Shaping a minibinder against a PqqD family protein

The binder covered an open face of strands and loops on its target, a PqqD family protein from the Bacillus subtilis group, and reached into a groove between that sheet and the neighboring helices. The surface mixed aromatic and aliphatic side chains with charged ones, many of them acidic.

The target sequence, possibly a single domain of the protein: MKVKVHKDVIVYEEDGEIILVNMIKNKFYTLDNFSSYIWTKFSEFNDIAKLIDFISGEYKVDKITVKKDIRDFIYDLARVGIVKVYE

The starting 90-residue minibinder: GKISEFAVFSEHELRLIKKLLLDAVKKNENAEELFYEVANQAKTIEQFERVYQVFEEVFEEMDPEDFEEIAEDLKELFYRRYFELVREAQ

Folding the sequences together gives this model.
């Protein structure tokens, strides 16, 4: 799974706060602390499977739980038009 | 993970909007479009007046060289949205 930010989305990040603006739908979003952390990791990992492995290892949480949480977050971002998902 | 949509213009949301707008002005990217979209997020005159206060704060923090023409264009856009809301409230 690979994730790309939609071209019509404005991203603002400062001091761990993230604002995402869908300029097409005129919708403004913010992310909680953990989701903001995961967001910053999207650019660091080419494949979400590697991100899942990294988070599972770093926080000692089983991969099935991490996979579900990260995939749910990504699909929520896609549902609101922030990202595009490539399987 | 949690995604929260801006809906009420709480004090926290307004602070974040101010940061977003200042960043857009500083980068000279999408600033006018973002001011327009922020103004359109206000659905009542009360919400709009709170957004207007944020716009004034941003204008006060802009470099003098940058804000004369940009601020006038944005004030005109701002007044247009205000009167739209007044008409809708009638």
């Amino acid at each position: 799974m690979k994730v790309k930010v939609h071209k019509d989305v404005i991203v603002y990040e400062e001091d761990g706060e993230i604002i995402l603006v869908n300029m097409i739908k005129n919708k403004f979003y913010t992310l909680d602390n953990f989701s903001s952390y995961i967001w910053t990791k999207f650019s660091e990992f080419n494949d979400i499977a590697k991100l899942i492995d990294f988070i599972s290892g770093e926080y000692k949480v089983d991969k099935i739980t991490v996979k579900k949480d990260i995939r749910d977050f990504i699909y929520d971002l896609a549902r609101v038009g922030i990202v595009k998902v490539y399987e | 993970g949690k995604i929260s949509e801006f809906a009420v213009f709480s004090e926290h949301e307004l602070r974040l909007i101010k940061k977003l707008l200042l960043d857009a002005v500083k980068k000279n990217e999408n600033a006018e479009e973002l001011f327009y979209e922020v103004a359109n997020q206000a659905k009542t005159i009360e919400q709009f007046e709170r957004v207007y206060q944020v716009f004034e704060e941003v204008f006060e923090e802009m470099d003098p060289e940058d804000f004369e023409e940009i601020a006038e264009d944005l004030k005109e856009l701002f007044y247009r949205r205000y009167f739209e809301l007044v008409r809708e409230a009638q």

All structures and all shifts in binding described here came from computation, and none was checked by experiment.

At the start, a short binder strand paired with the target's backbone around F28 and T30, while the binder's first two helices lay across the sheet. Mutations always refer to the binder. Each variant was compared with the working design, the best one found up to that point.

Q41M, in the second helix, was predicted to boost binding. Glutamine had hydrogen-bonded to target N26 and rested on target F28; methionine gave up the hydrogen bonds and kept the ring contact. A flexible nonpolar side chain may suit that aromatic surface better, although binder K2 also shifted toward target D69 and F73. This variant became the working design.

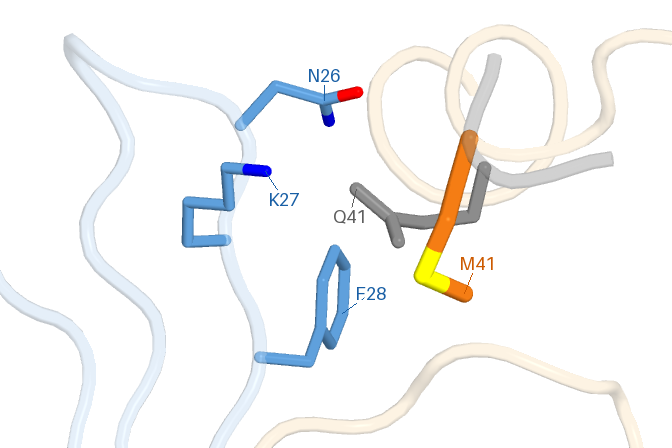
Q41M beside target N26, K27 and F28, with the old side chain in gray, the new one in orange and target residues in blue. Only one of the repeated predictions is pictured each time, with dashes for its possible hydrogen bonds; a bond that most other predictions lack is treated as absent in the text.

L16A+D23H+E37D was strongly disfavored by the calculation, which could no longer place the binder reliably. Binder L16 had touched target I19, binder D23 had lain against target Y12, and binder E37 had reached target M23, N26 and F28. Shortening two side chains may have removed support, but no single mutation could be blamed.

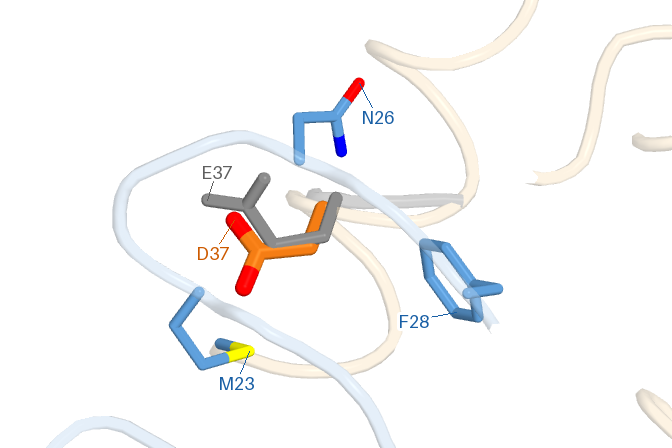
E37D, overlaid on the earlier pose, with target M23, N26 and F28.

With L16R alone, predicted binding was much weaker, and again no dependable complex emerged. Leucine in the first helix had packed against target I19. In this background, a long charged side chain apparently could not replace that nonpolar contact.

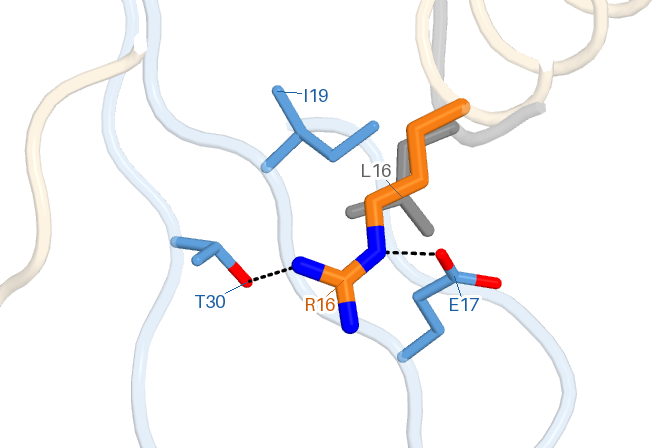
L16R near target E17, I19 and T30.

E5L was expected to be a weaker binder. Leucine still lay against target K27 and Y29, as this strand's glutamate had, but could not form the salt bridge to K27. Because the mutation came alone, it gave fairly direct evidence that the charge pair mattered.

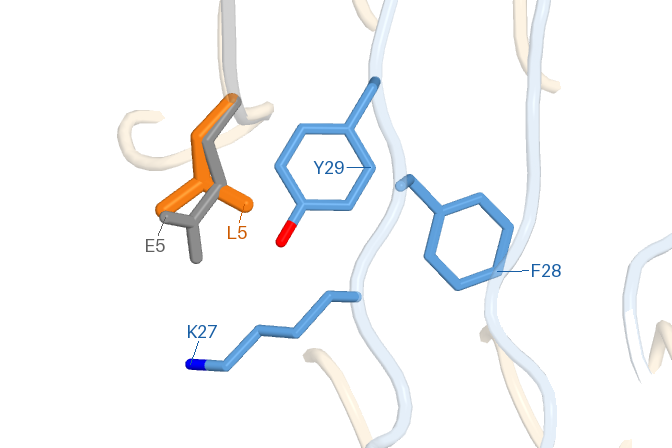
E5L next to target K27, F28 and Y29.

The calculation favored N30R+E37T. In the loop between the helices, asparagine had merely touched target I10, whereas arginine formed a salt bridge with target D8, hydrogen-bonded to the backbone of target K7 and met target M23. Threonine at 37 still touched target N26 but lost glutamate's hydrogen bonds. The new polar anchor plausibly outweighed that loss, and both mutations were carried forward.

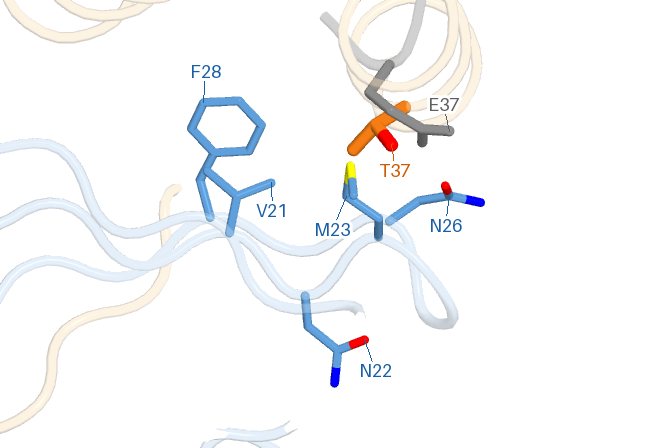
E37T among target V21, N22, M23, N26 and F28.

I3L+L34R was predicted to diminish binding sharply and left the binder's position uncertain. Binder I3 had filled the groove formed by target Y29, L31, F73, D76 and L77, and binder L34 had covered target I10, V21 and M23. Changing the branching at the first site could spoil the fit, and burying a charge at the second could be costly.

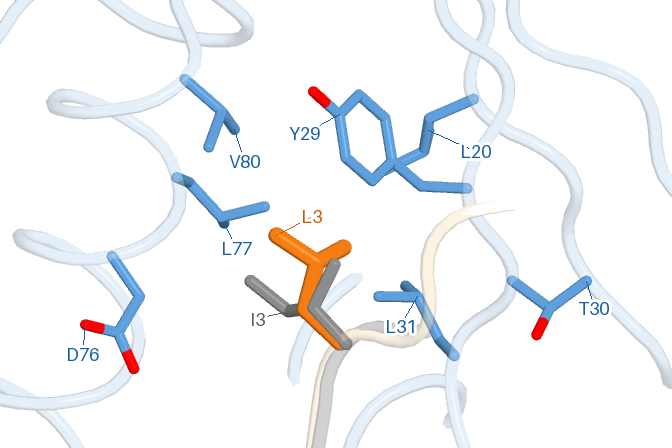
I3L with target Y29, L31, D76, L77 and V80.

F6I+L20Y was expected to be a far weaker binder, with no convincing docked arrangement. Binder F6 had rested on target F28 and T30, and binder L20 on target Y12. Tyrosine may have been too bulky between helix and sheet, or isoleucine a poor substitute for a flat ring.

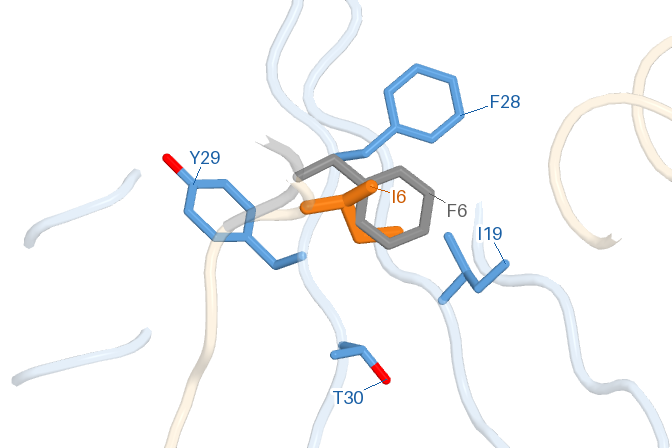
F6I facing target I19, F28, Y29 and T30.

For F6G, predicted binding was weaker. The backbone hydrogen bond to target F28 survived, but the side-chain packing on target F28 and T30 disappeared. Binder F9 and E13 came into contact with F28, evidently without making up for the missing ring.

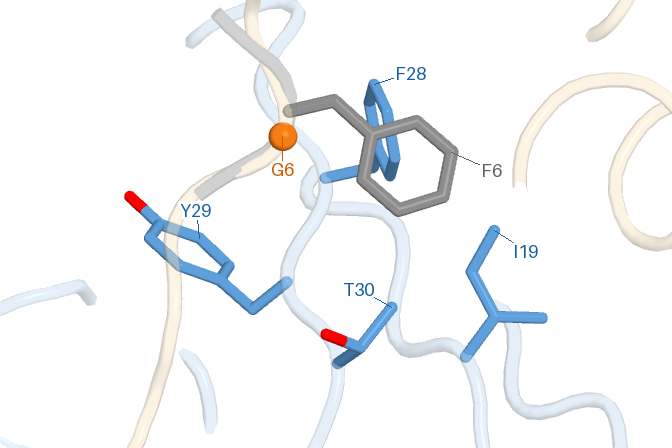
F6G and target I19, F28, Y29 and T30.

K2R+S4R+L20V was predicted to boost binding greatly. Lysine at 2 had held only a backbone hydrogen bond to target D32. Arginine kept it, hydrogen-bonded to target S35, packed on target F73 and engaged target D69 through both a salt bridge and a bond to its backbone. Arginine at 4 preserved serine's strand pairing and added packing on target T30. Valine at 20 touched target I19 and F28 as well as Y12, perhaps because a smaller residue let the helix settle closer. All three entered the working design, their separate contributions unresolved.

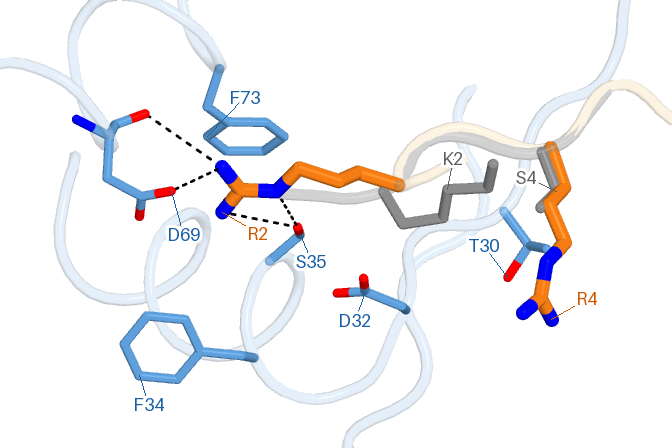
K2R and S4R with target T30, D32, S35, D69 and F73.

I3V+F6G+L16R was heavily disfavored by the calculation. Valine no longer reached target D76, and glycine again removed the ring from the sheet. Arginine at 16, where leucine had by now only grazed the target, gained a salt bridge to target E17 and packing on target I19 and T30. Those gains seemingly could not offset the losses near the binder's strand.

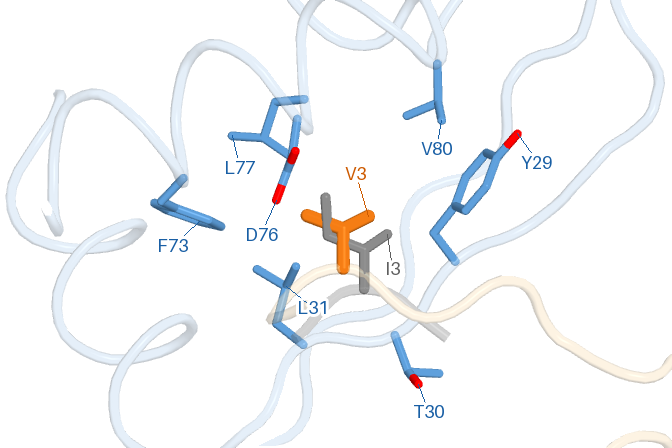
I3V in the groove of target Y29, L31, F73, D76 and L77.

Predicted binding was also much weaker for I3V+I17L. Valine again lost target D76, and binder R2 lost its hydrogen bond to target S35. Leucine at 17 touched target F28 just as isoleucine had. These modest contact changes did not fully explain so large a drop.

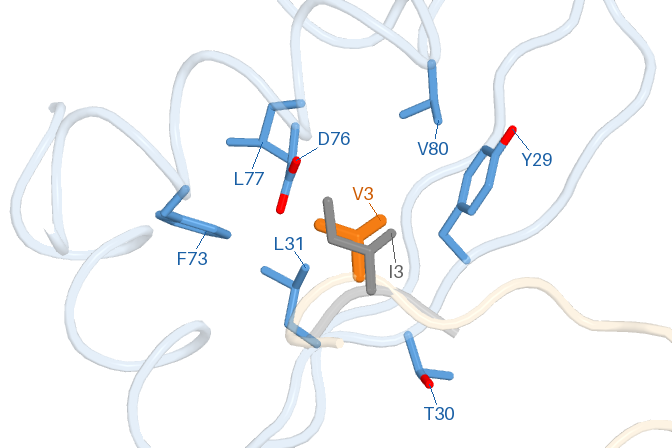
I3V surrounded by target Y29, L31, F73, D76, L77 and V80.

E5V+F6T+R30V was predicted to diminish binding severely, and the complex could not be modelled with confidence. The mutations removed the charges that had paired with target K27 and D8, along with the ring that had covered target I19, F28, Y29 and T30. Losing several anchors together was probably too much.

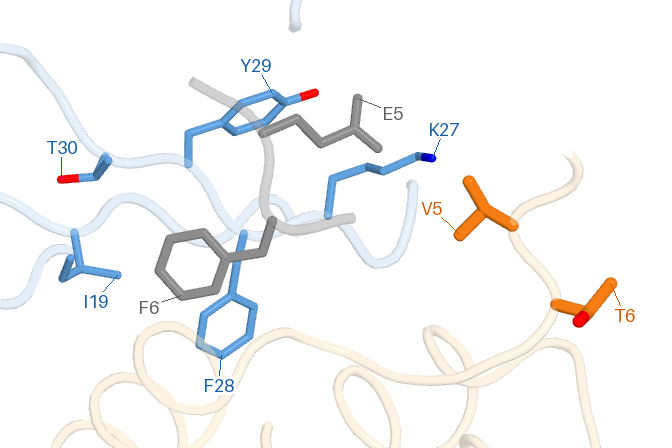
F6T and E5V, overlaid on the earlier pose, with target I19, K27, F28, Y29 and T30.

Y36F+M41Y was expected to be a weaker binder. Phenylalanine at 36 lost tyrosine's marginal contact with target N26. Tyrosine at 41 kept methionine's contact with target F28 but not with N26, and binder V20 lost touch with F28. The rigid ring may have fitted less readily than methionine.

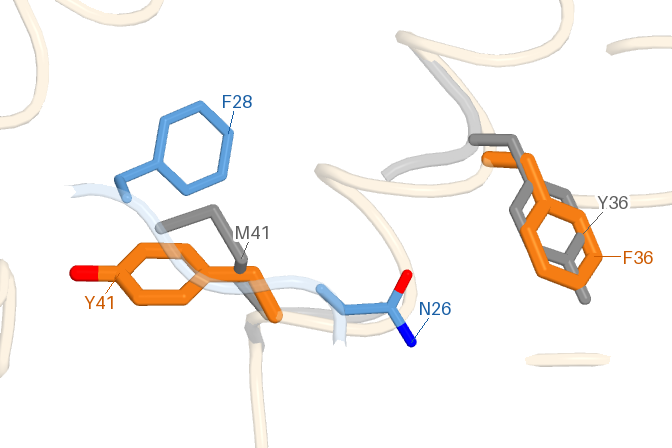
M41Y and Y36F near target N26 and F28.

A7S+E13D+L16R was expected to be a stronger binder. Positions 7 and 13 made no lasting target contact before or after, while arginine at 16 turned a glancing contact into packing on target E17 and I19 and a salt bridge with E17. Yet L16R had been disfavored alone in an earlier background, and again alongside I3V+F6G. Its value therefore seemed to depend on its surroundings, possibly including the shorter acid one helical turn away at 13. This variant became the working design.

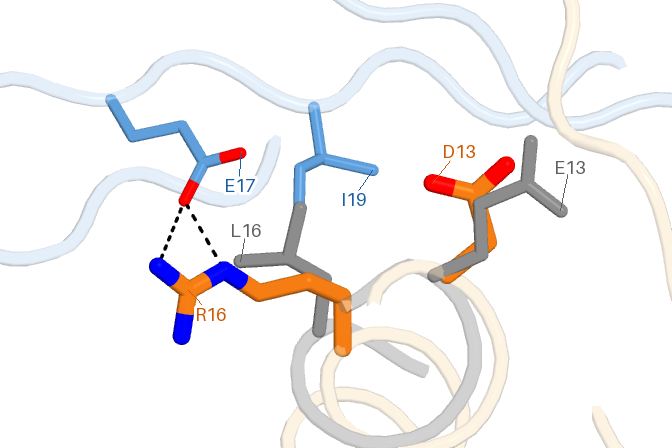
L16R and E13D beside target E17 and I19.

The calculation disfavored I3V+I17L+N40Q. Valine fell short of target D76 and V80, both of which isoleucine now reached, and binder R2 again lost target S35. The new residues at 17 and 40 kept the old contacts with target F28 and N26, respectively, so an underfilled groove was a plausible cause.

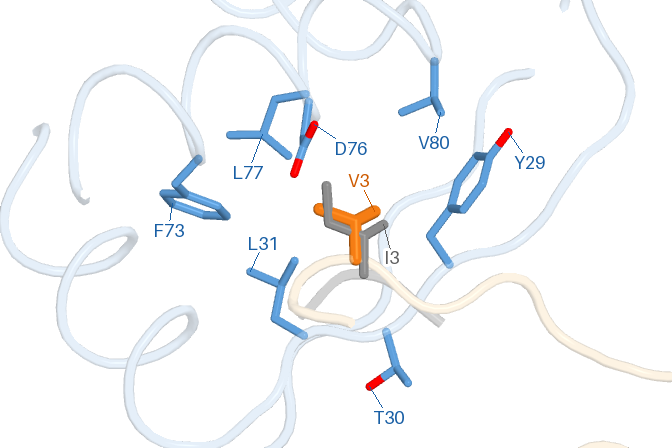
I3V against target Y29, L31, F73, D76, L77 and V80.

With R2L+I17V+L34Y, predicted binding was far weaker. Leucine at 2 retained the backbone bond and the packing on target F73 but could not bond to target S35 or D69. Valine at 17 still met target F28. Tyrosine at 34 kept target I10 while losing V21 and M23, and binder R30 came away from target K7 and D8. Both ends of the interface thus appeared to loosen.

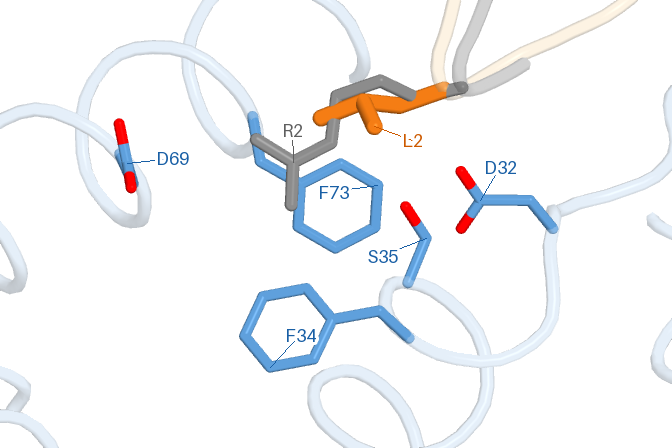
R2L with target D32, S35, D69 and F73.

E5Q+L34F+M41G was predicted to diminish binding substantially. Glutamine kept the packing at 5 but lost the salt bridge to target K27, phenylalanine at 34 lost target M23, and glycine at 41 left target F28. Binder V20 also lost target I19 and F28, suggesting that the helices sat less snugly on the sheet.

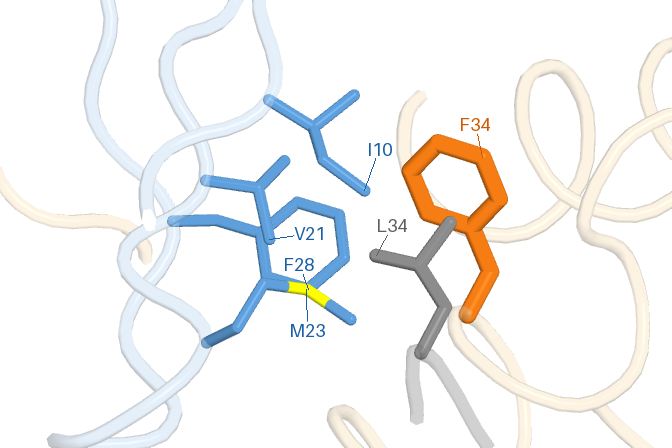
L34F over target I10, V21, M23 and F28.

G1S+I3V+A71V left predicted binding essentially unchanged. Serine brushed target D76 where glycine had made no steady contact, and position 71 stayed away from the target. Valine at 3 lost target V80 but this time kept D76, which may have helped, although binder R2 lost hydrogen bonds. The contacts did not clearly account for the tie, and the working design stayed as it was.

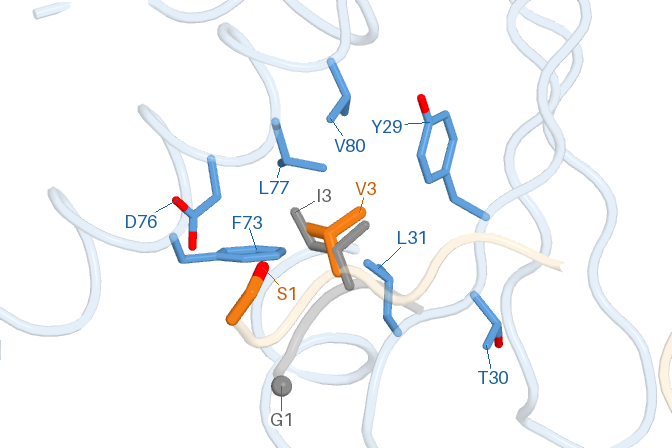
I3V and G1S with target Y29, L31, F73, D76, L77 and V80.

R4S+V20L, which restored two starting residues, was expected to be a weaker binder. Serine kept the backbone pairing with target T30 but not the packing, and leucine lost target F28. Binder R30 also let go of target K7 and D8. Since R2 was still present, the result suggested that position 4, position 20 or both had contributed to the earlier gain.

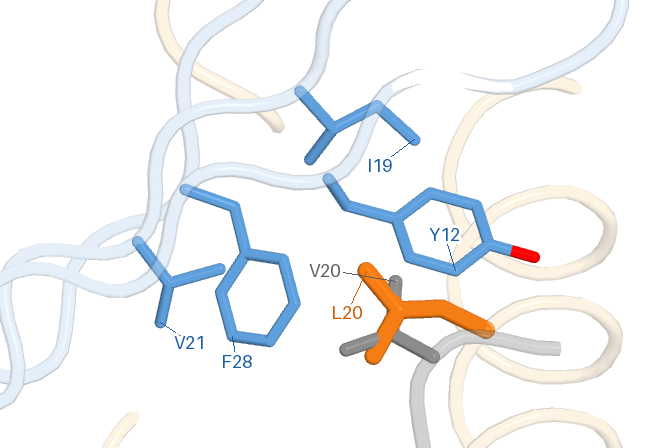
V20L near target Y12, I19, V21 and F28.

The best design overall carried K2R+S4R+A7S+E13D+L16R+L20V+N30R+E37T+Q41M. It was expected to be a much stronger binder than the starting design, and its interface was modelled with confidence.

Its sequence: GRIREFSVFSEHDLRRIKKVLLDAVKKNERAEELFYTVANMAKTIEQFERVYQVFEEVFEEMDPEDFEEIAEDLKELFYRRYFELVREAQ

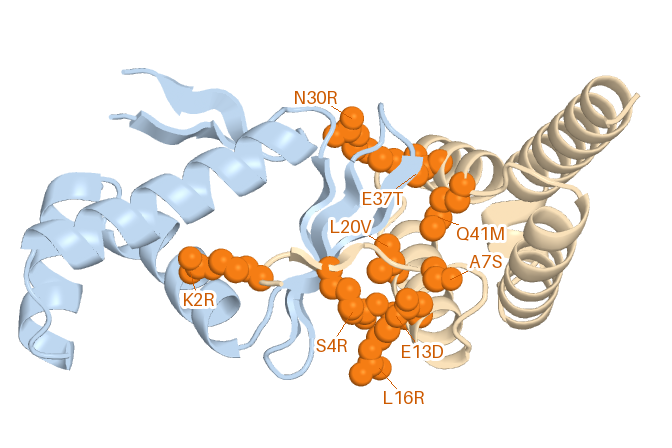
The final complex, with the target in pale blue, the binder in pale orange and side chains that differ from the start as orange spheres.

For this target, the predictions favored a binder strand paired along the sheet's edge, with side chains matched to their neighbors: arginine at 2 for target S35 and D69, isoleucine at 3 for the groove, glutamate at 5 for target K27 and phenylalanine at 6 over the sheet. Across the face around target I10, I19, V21 and F28, they favored aliphatic residues, namely valine at 20, leucine at 34 and methionine at 41. Arginines at 4 and 30, and at 16 in a suitable background, met target T30, D8 and E17, respectively, though each was favored only alongside other mutations.

The calculations argued against removing the charge at 5 or the ring at 6. With less certainty, because the mutations came in groups, they also argued against a nonpolar residue at 2, aromatic bulk at 20, 34 or 41, and a charge at 34. Valine at 3 was at best tolerated.